# Substitutions in a nanobody against a Roadblock/LC7 family protein

The target is a bacterial protein of the Roadblock/LC7 family. Its modelled binding site combines segments near both chain ends with a central loop and neighbouring helix and strand residues.

Target sequence: MVPNKNTYTKTGSAELTKILAEMNEKGSFAISVLTDLQGFPIAYATTEGYDPERQAAVVAMVQKTAIQVKNHLGMGQTDEVCLFDEEGCRLVSRTFRVKNYELILALQIPDKHQSYRSLMNHSIKSIQRVWKL

Starting nanobody: EVQLVESGGGLVQPGGSLTLSCAASGFTISELPMAWYRQAPGKKRELVAGIFPGSTPFYMDSVKGRFTISRDNAKNSVYLQMNSLRAEDTAVYYCATYLFVEGDDSPDIFRLWGQGTLVTVSS

Co-folded model of the target and the binder:
């Protein structure tokens, strides 16, 4: 039974989209997607010419594979997955926890020289604050 | 009371089509992410298709090209058009969302599931 609670708000969803868009702008990232571990499409932000549908599908596939690898090798929880293509474009996927949920932030970085970790860390903290304590 | 109610499941021949519906009550879906999951006998529940808050759809590879997710905000409903059905599509199909609940002191996020609708594709 879902609690029959106060006010249901759309503010959280719009704030997540804003966080992703600002991260993309600061880091020159092509697209970012926020999902749960199963690939549920919580939010995304994209720059011109990039297809969020394609990225969400890839993120779900990468996460499923990462879980299988973790289980097969006996590794701990996967922190980050990074895939490189031959031209240095990267898909970076990180898992993180918020309350009782595990979420995935994934982004596509077309410039092989662009750093991402500090911006990603900052954005993850911002996403966690949307769920306020 | 908030809830999601799926309908439209049934028995269908391979190659056939079905349309699943998911009606939401107690809240408005227009700015929420929505998704369809399925659980085949003896397997874990898996994502099938989703629709982002901006109405951009996405599909898992196993159903891409065969299934279409859509949203009707006027009817507060999400649909899954399933074409070219295969035996491996046999499952209980669930509609789901995340609700952002503004509580007294702090907001919370809550995963809401429907009760499911059974789709059987006869082999």
């Amino acid at each position: 039974m879902v609690p029959n609670k106060n006010t249901y708000t759309k503010t959280g969803s719009a704030e997540l989209t804003k966080i992703l868009a600002e991260m993309n702008e600061k880091g020159s990232f092509a697209i970012s997607v926020l999902t749960d571990l199963q690939g549920f499409p919580i939010a995304y932000a994209t720059t011109e010419g990039y297809d969020p549908e394609r990225q969400a599908a890839v993120v779900a596939m990468v996460q499923k594979t990462a879980i299988q690898v973790k289980n097969h090798l006996g590794m701990g929880q996967t922190d980050e997955v990074c895939l490189f293509d031959e031209e240095g474009c990267r898909l970076v996927s990180r898992t993180f926890r918020v309350k009782n949920y595990e979420l995935i932030l994934a982004l596509q970085i077309p410039d092989k020289h662009q750093s991402y970790r500090s911006l990603m860390n900052h954005s993850i903290k911002s996403i966690q604050r949307v769920w306020k304590l | 009371e908030v809830q999601l109610v799926e309908s439209g499941g049934g028995l269908v021949q391979p190659g056939g089509s079905l349309t699943l519906s998911c009606a939401a009550s107690g809240f408005t879906i227009s700015e929420l992410p929505m998704a369809w999951y399925r659980q085949a006998p003896g397997k874990k529940r898996e994502l099938v298709a989703g629709i982002f808050p901006g109405s951009t759809p996405f599909y898992m590879d196993s159903v891409k090209g065969r299934f279409t997710i859509s949203r009707d905000n006027a009817k507060n409903s999400v649909y899954l058009q399933m074409n070219s059905l295969r035996a491996e599509d046999t499952a209980v199909y669930y509609c789901a969302t995340y609700l952002f609940v503004e509580g007294d002191d702090s907001p919370d996020i809550f995963r809401l599931w429907g009760q499911g609708t059974l789709v059987t594709v006869s082999s």

All structures and outcomes here are computed predictions, not laboratory measurements. Numbering is sequential along each chain and follows no antibody scheme. Each variant is built on and compared with the incumbent, the best design so far.

## I109→V

I109→V, placed in CDR3 of the starting design, shifts predicted binding favorably. The shorter side chain still rests against target W131, but the packing and backbone hydrogen bond with target Y101 disappear. Binder Y98 now also reaches W131, suggesting that less bulk lets the loop settle differently. V109 is carried forward.

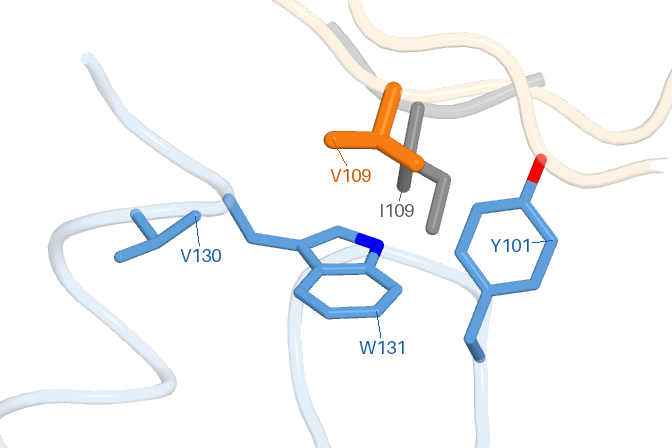
I109→V, with the old side chain in gray, the new one in orange, and target Y101, V130 and W131 in blue. Throughout, dashed lines are the polar contacts of just the one model drawn; the text follows the consensus of the predictions, so the two can differ.

## T97→S

For the T97→S variant, predicted binding is essentially unchanged. Both residues at this CDR3 position only graze target F40, so the threonine methyl appears to add little. The incumbent keeps T97.

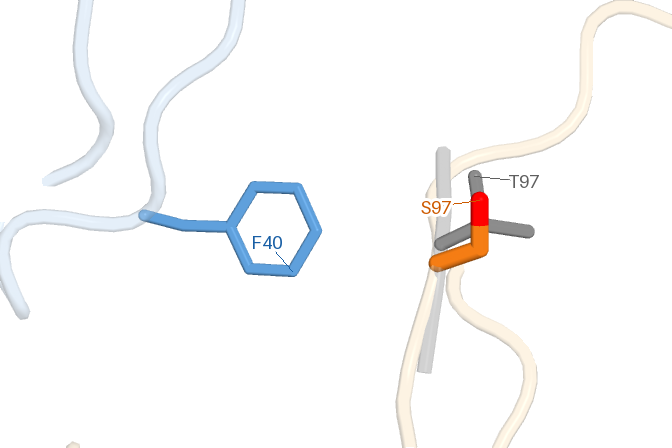
T97→S beside target F40.

## A35→I

Modelled engagement of the target by the A35→I variant wanes sharply. The CDR1 alanine sits against target F40, whereas isoleucine yields no reliable placement of the binder. A branched side chain may be too large here, though there are no new contacts to confirm this. A35 stays.

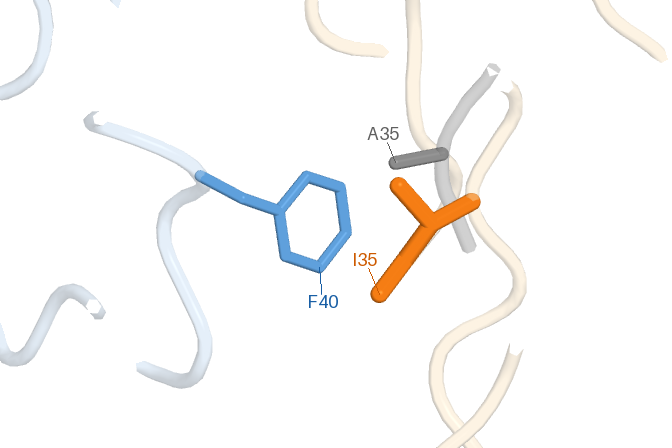
A35→I beside target F40.

## L32→Q and P107→L

L32→Q in CDR1 and P107→L in CDR3 together produce a large favorable shift in predicted binding. Position 32 remains at the margin of the interface. Position 107 trades packing on target L133 for packing on L16 and forms backbone hydrogen bonds with target V130 and K132.

Unlike proline, leucine has a backbone NH to donate, which may aid this pairing, but this variant alone cannot separate the two substitutions. Both enter the incumbent.

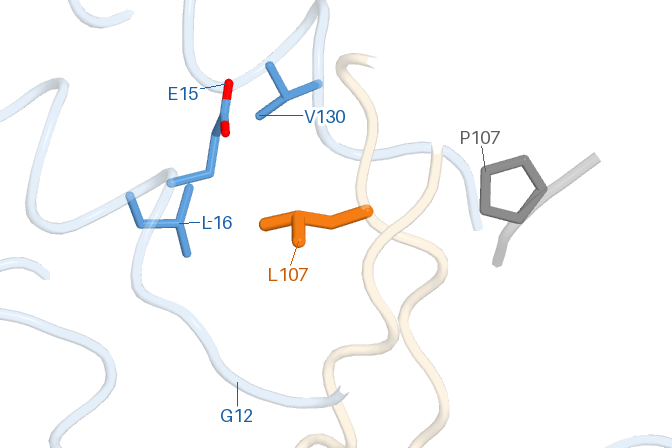
P107→L near target G12, E15, L16 and V130, with the old binder laid onto the new pose.

## Q32→L

For the Q32→L reversion, computed binding stays about level. Glutamine skims target T11 and G12, while leucine packs against T11 with no evident benefit. The preceding gain therefore traces to P107→L. The incumbent retains Q32.

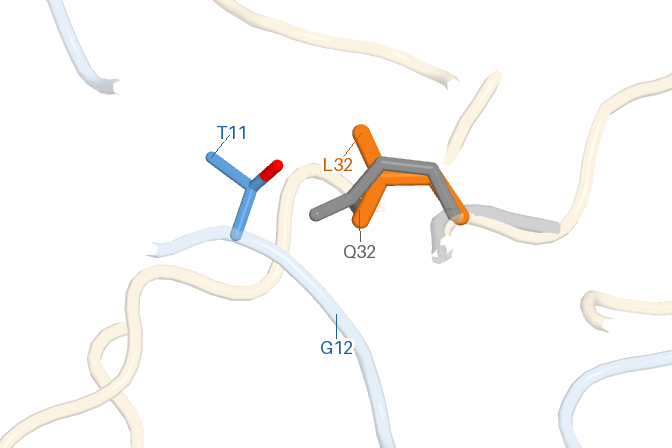
Q32→L beside target T11 and G12.

## T28→S

Predicted engagement by the T28→S variant weakens. The CDR1 threonine makes a backbone hydrogen bond to target T11, whereas serine holds no lasting contact. Binder G26 also loses its backbone bond with target Y8, so the branched threonine may help shape this loop. T28 stays.

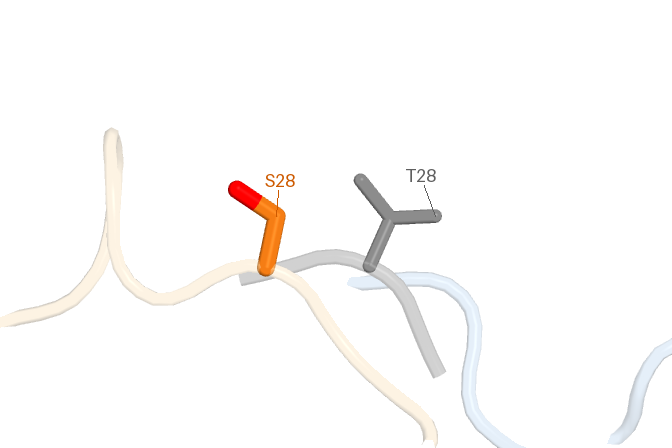
T28→S, with no target residue close enough to be drawn.

## G50→A

G50→A, placed in the incumbent's CDR2, causes a large unfavorable shift in predicted binding. Glycine scarcely meets target P41, and alanine packs against it. However, CDR1 loses backbone bonds to target Y8 and T11, along with packing on I42. The added methyl plausibly displaces the binder from a close fit. G50 is retained.

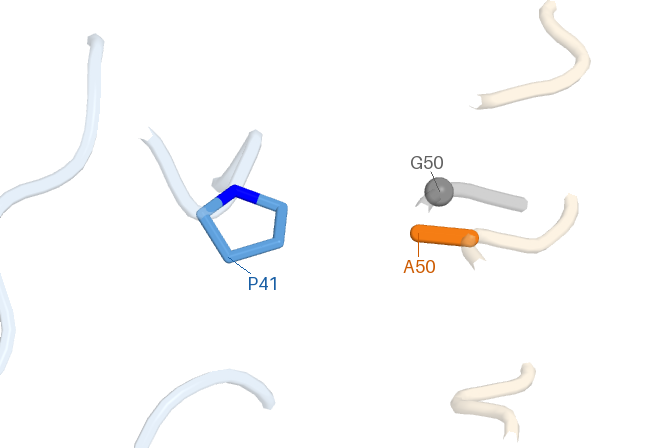
G50→A beside target P41.

## P33→V

For the P33→V variant, binding is predicted to improve. The CDR1 proline contacts target F40 and I42, while valine contacts T11, F40 and P41. In the framework, Y37 gains a hydrogen bond to target D36 and packing on Q38, and binder L47 reaches target Q63. Better seating on the central loop seems to outweigh the loss of backbone bonds from binder G26 and T28. V33 joins the incumbent.

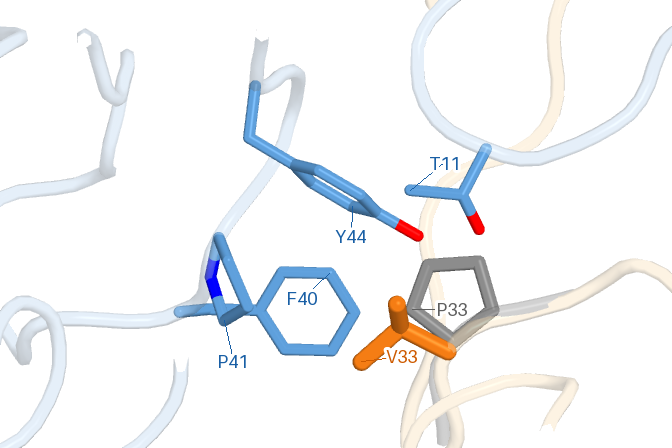
P33→V near target T11, F40, P41 and Y44, with the old binder laid onto the new pose.

## R111→K

Modelled engagement by the R111→K variant persists at about the same level. Lysine preserves this CDR3 position's salt bridge with target D36 but drops the hydrogen bond to Q38, suggesting that charge matters more than the extra bond. R111 stays.

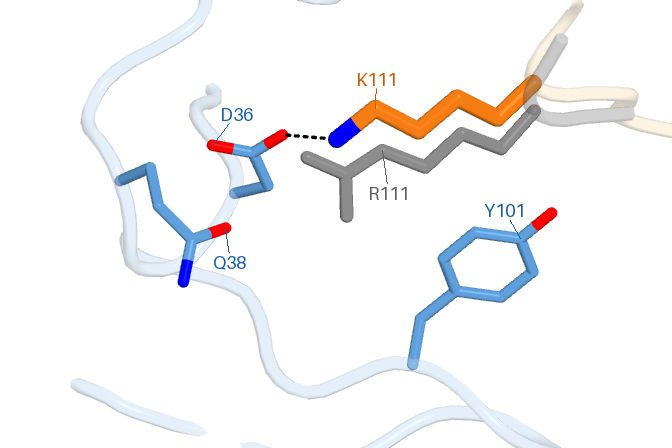
R111→K near target D36, Q38 and Y101.

## L107→G

L107→G, placed in the incumbent, shifts predicted binding unfavorably. Leucine packs against target S13 and L16 and pairs with the backbone of V130 and K132, whereas glycine only brushes the target's C-terminal residues. Binder E102 also loses hydrogen bonds to target S13 and A14. Glycine probably removes a hydrophobic anchor and loosens the loop. L107 is kept.

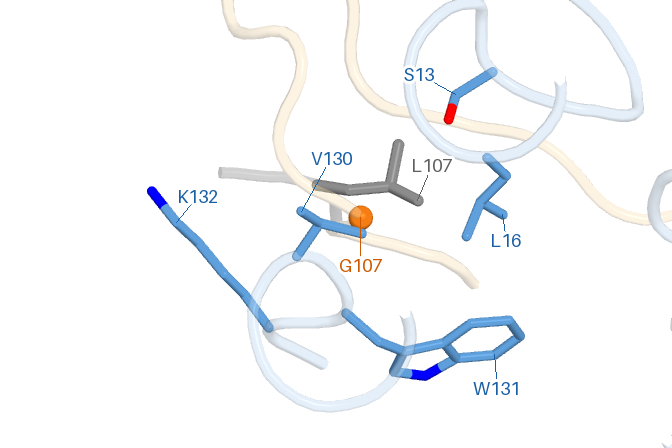
L107→G near target S13, L16, V130, W131 and K132.

## P53→F and F110→L

For the variant with P53→F in CDR2 and F110→L in CDR3, computed binding deteriorates. F53 packs against target Y44, which proline hardly reaches, while L110 loses a faint contact with target Y101. Binder Y37, L47 and F58 lose packing on target F40, Q63 and V59, respectively, perhaps reflecting a shifted fit. Either substitution could be responsible, and neither is kept.

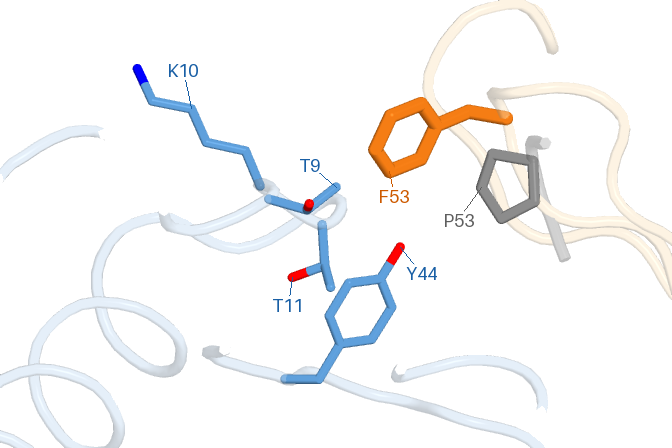
P53→F near target T9, K10, T11 and Y44.

## F100→W and S106→D

With F100→W and S106→D, both in CDR3, predicted engagement falls steeply. W100 keeps the backbone bond to target T9 and packing on S13, but leaves I42 and meets K10 and G12. D106 adds a salt bridge with target K132. The larger indole may fit poorly where phenylalanine bridges two target segments, although the two effects are not separated. The incumbent stands.

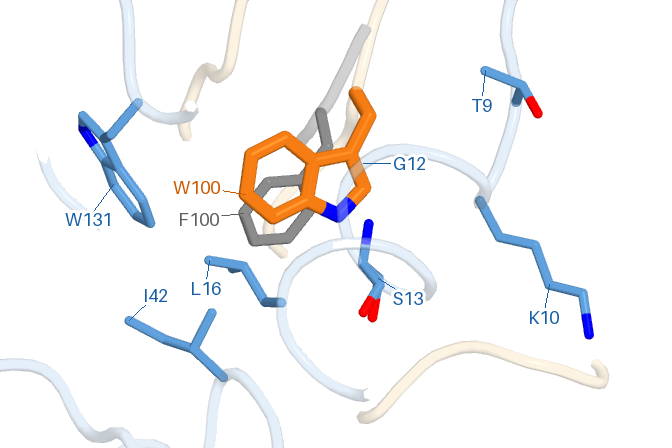
F100→W among target T9, K10, G12, S13, L16, I42 and W131.

## G26→E and L107→K

G26→E in CDR1 and L107→K in CDR3 shift modelled binding unfavorably. E26 just grazes target Y8, where glycine has no stable contact. K107 forms a salt bridge with target E15 and contacts L133, giving up leucine's packing on S13 and L16 and its backbone bonds to V130 and K132. This fits a preference for a hydrophobic anchor, though E26 may contribute. Neither is kept.

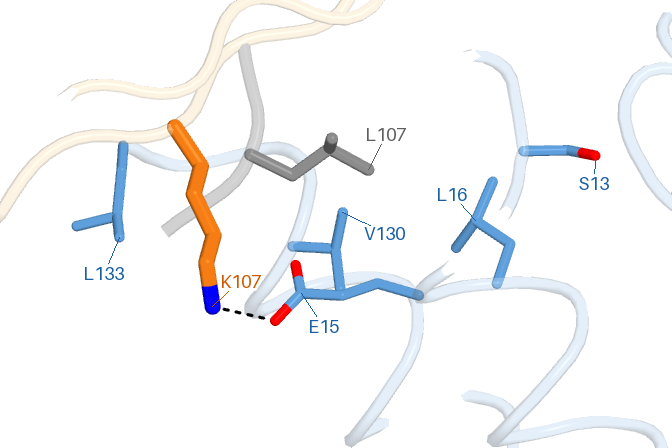
L107→K near target S13, E15, L16, V130 and L133.

## E31→R and D108→R

For the E31→R and D108→R variant, binding is expected to remain much the same. In CDR1, position 31 moves from target K10 to T11, adding a backbone hydrogen bond. In CDR3, position 108 stays against target L133. Neither forms a salt bridge before or after, which may explain why the paired charge reversal is tolerated. The incumbent is unchanged.

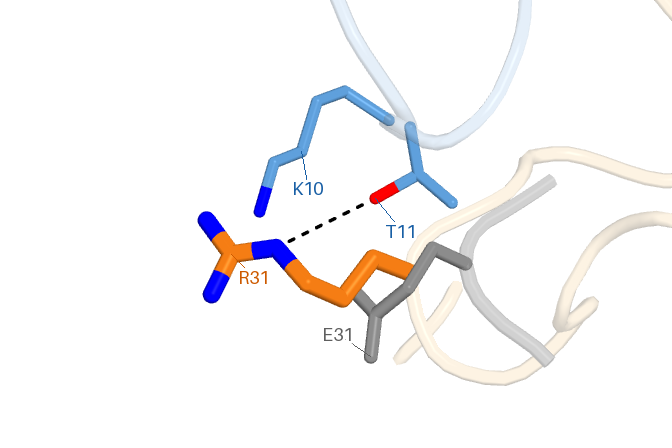
E31→R beside target K10 and T11.

## V101→S and S106→D

With V101→S and S106→D in CDR3, predicted engagement holds roughly steady. Position 101 still lies against target Y8 and position 106 against target K132, here without a salt bridge. Tolerance of D106 points to F100→W as the likelier cause of the earlier steep loss, although D106 is never tested alone. Neither substitution is adopted.

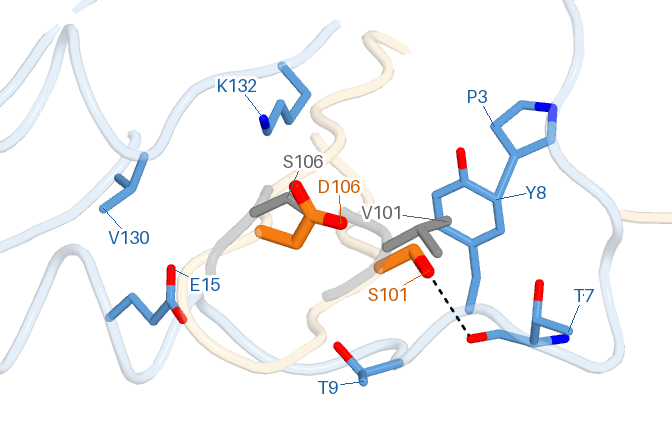
V101→S and S106→D near target P3, T7, Y8, T9, E15, V130 and K132.

## The design with L32→Q, P33→V, P107→L and I109→V

The best design overall carries these four substitutions. Its predicted binding is far better than that of the start, and its interface is modelled with confidence.

Final sequence: EVQLVESGGGLVQPGGSLTLSCAASGFTISEQVMAWYRQAPGKKRELVAGIFPGSTPFYMDSVKGRFTISRDNAKNSVYLQMNSLRAEDTAVYYCATYLFVEGDDSLDVFRLWGQGTLVTVSS

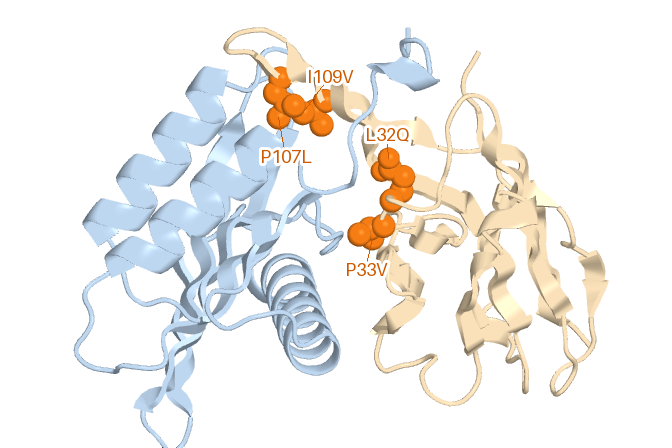
The final complex, with the target in pale blue, the binder in pale orange and side chains that differ from the start as orange spheres.

The predictions favor a closely fitted nonpolar surface over target F40, P41 and I42, supplied by binder V33, A35 and the aromatics Y37, F52, F58, Y98 and F100. Target D36 takes hydrogen bonds from binder Y37 and Y98 and pairs with either arginine or lysine at 111. Near the target's C terminus, the favored residues are leucine at 107, combining packing on target L16 with backbone pairing, and a compact valine at 109 against target W131.

Binder positions 35 and 50 are best left small, and threonine is preferred to serine at 28. The predictions argue against proline or glycine at 107 and, less certainly, against lysine there or tryptophan at 100. Positions 31, 32, 97, 101, 106 and 108 tolerate the substitutions tried. Variants that gain a salt bridge while losing nonpolar packing fare worse, so preserving that packing appears to come first.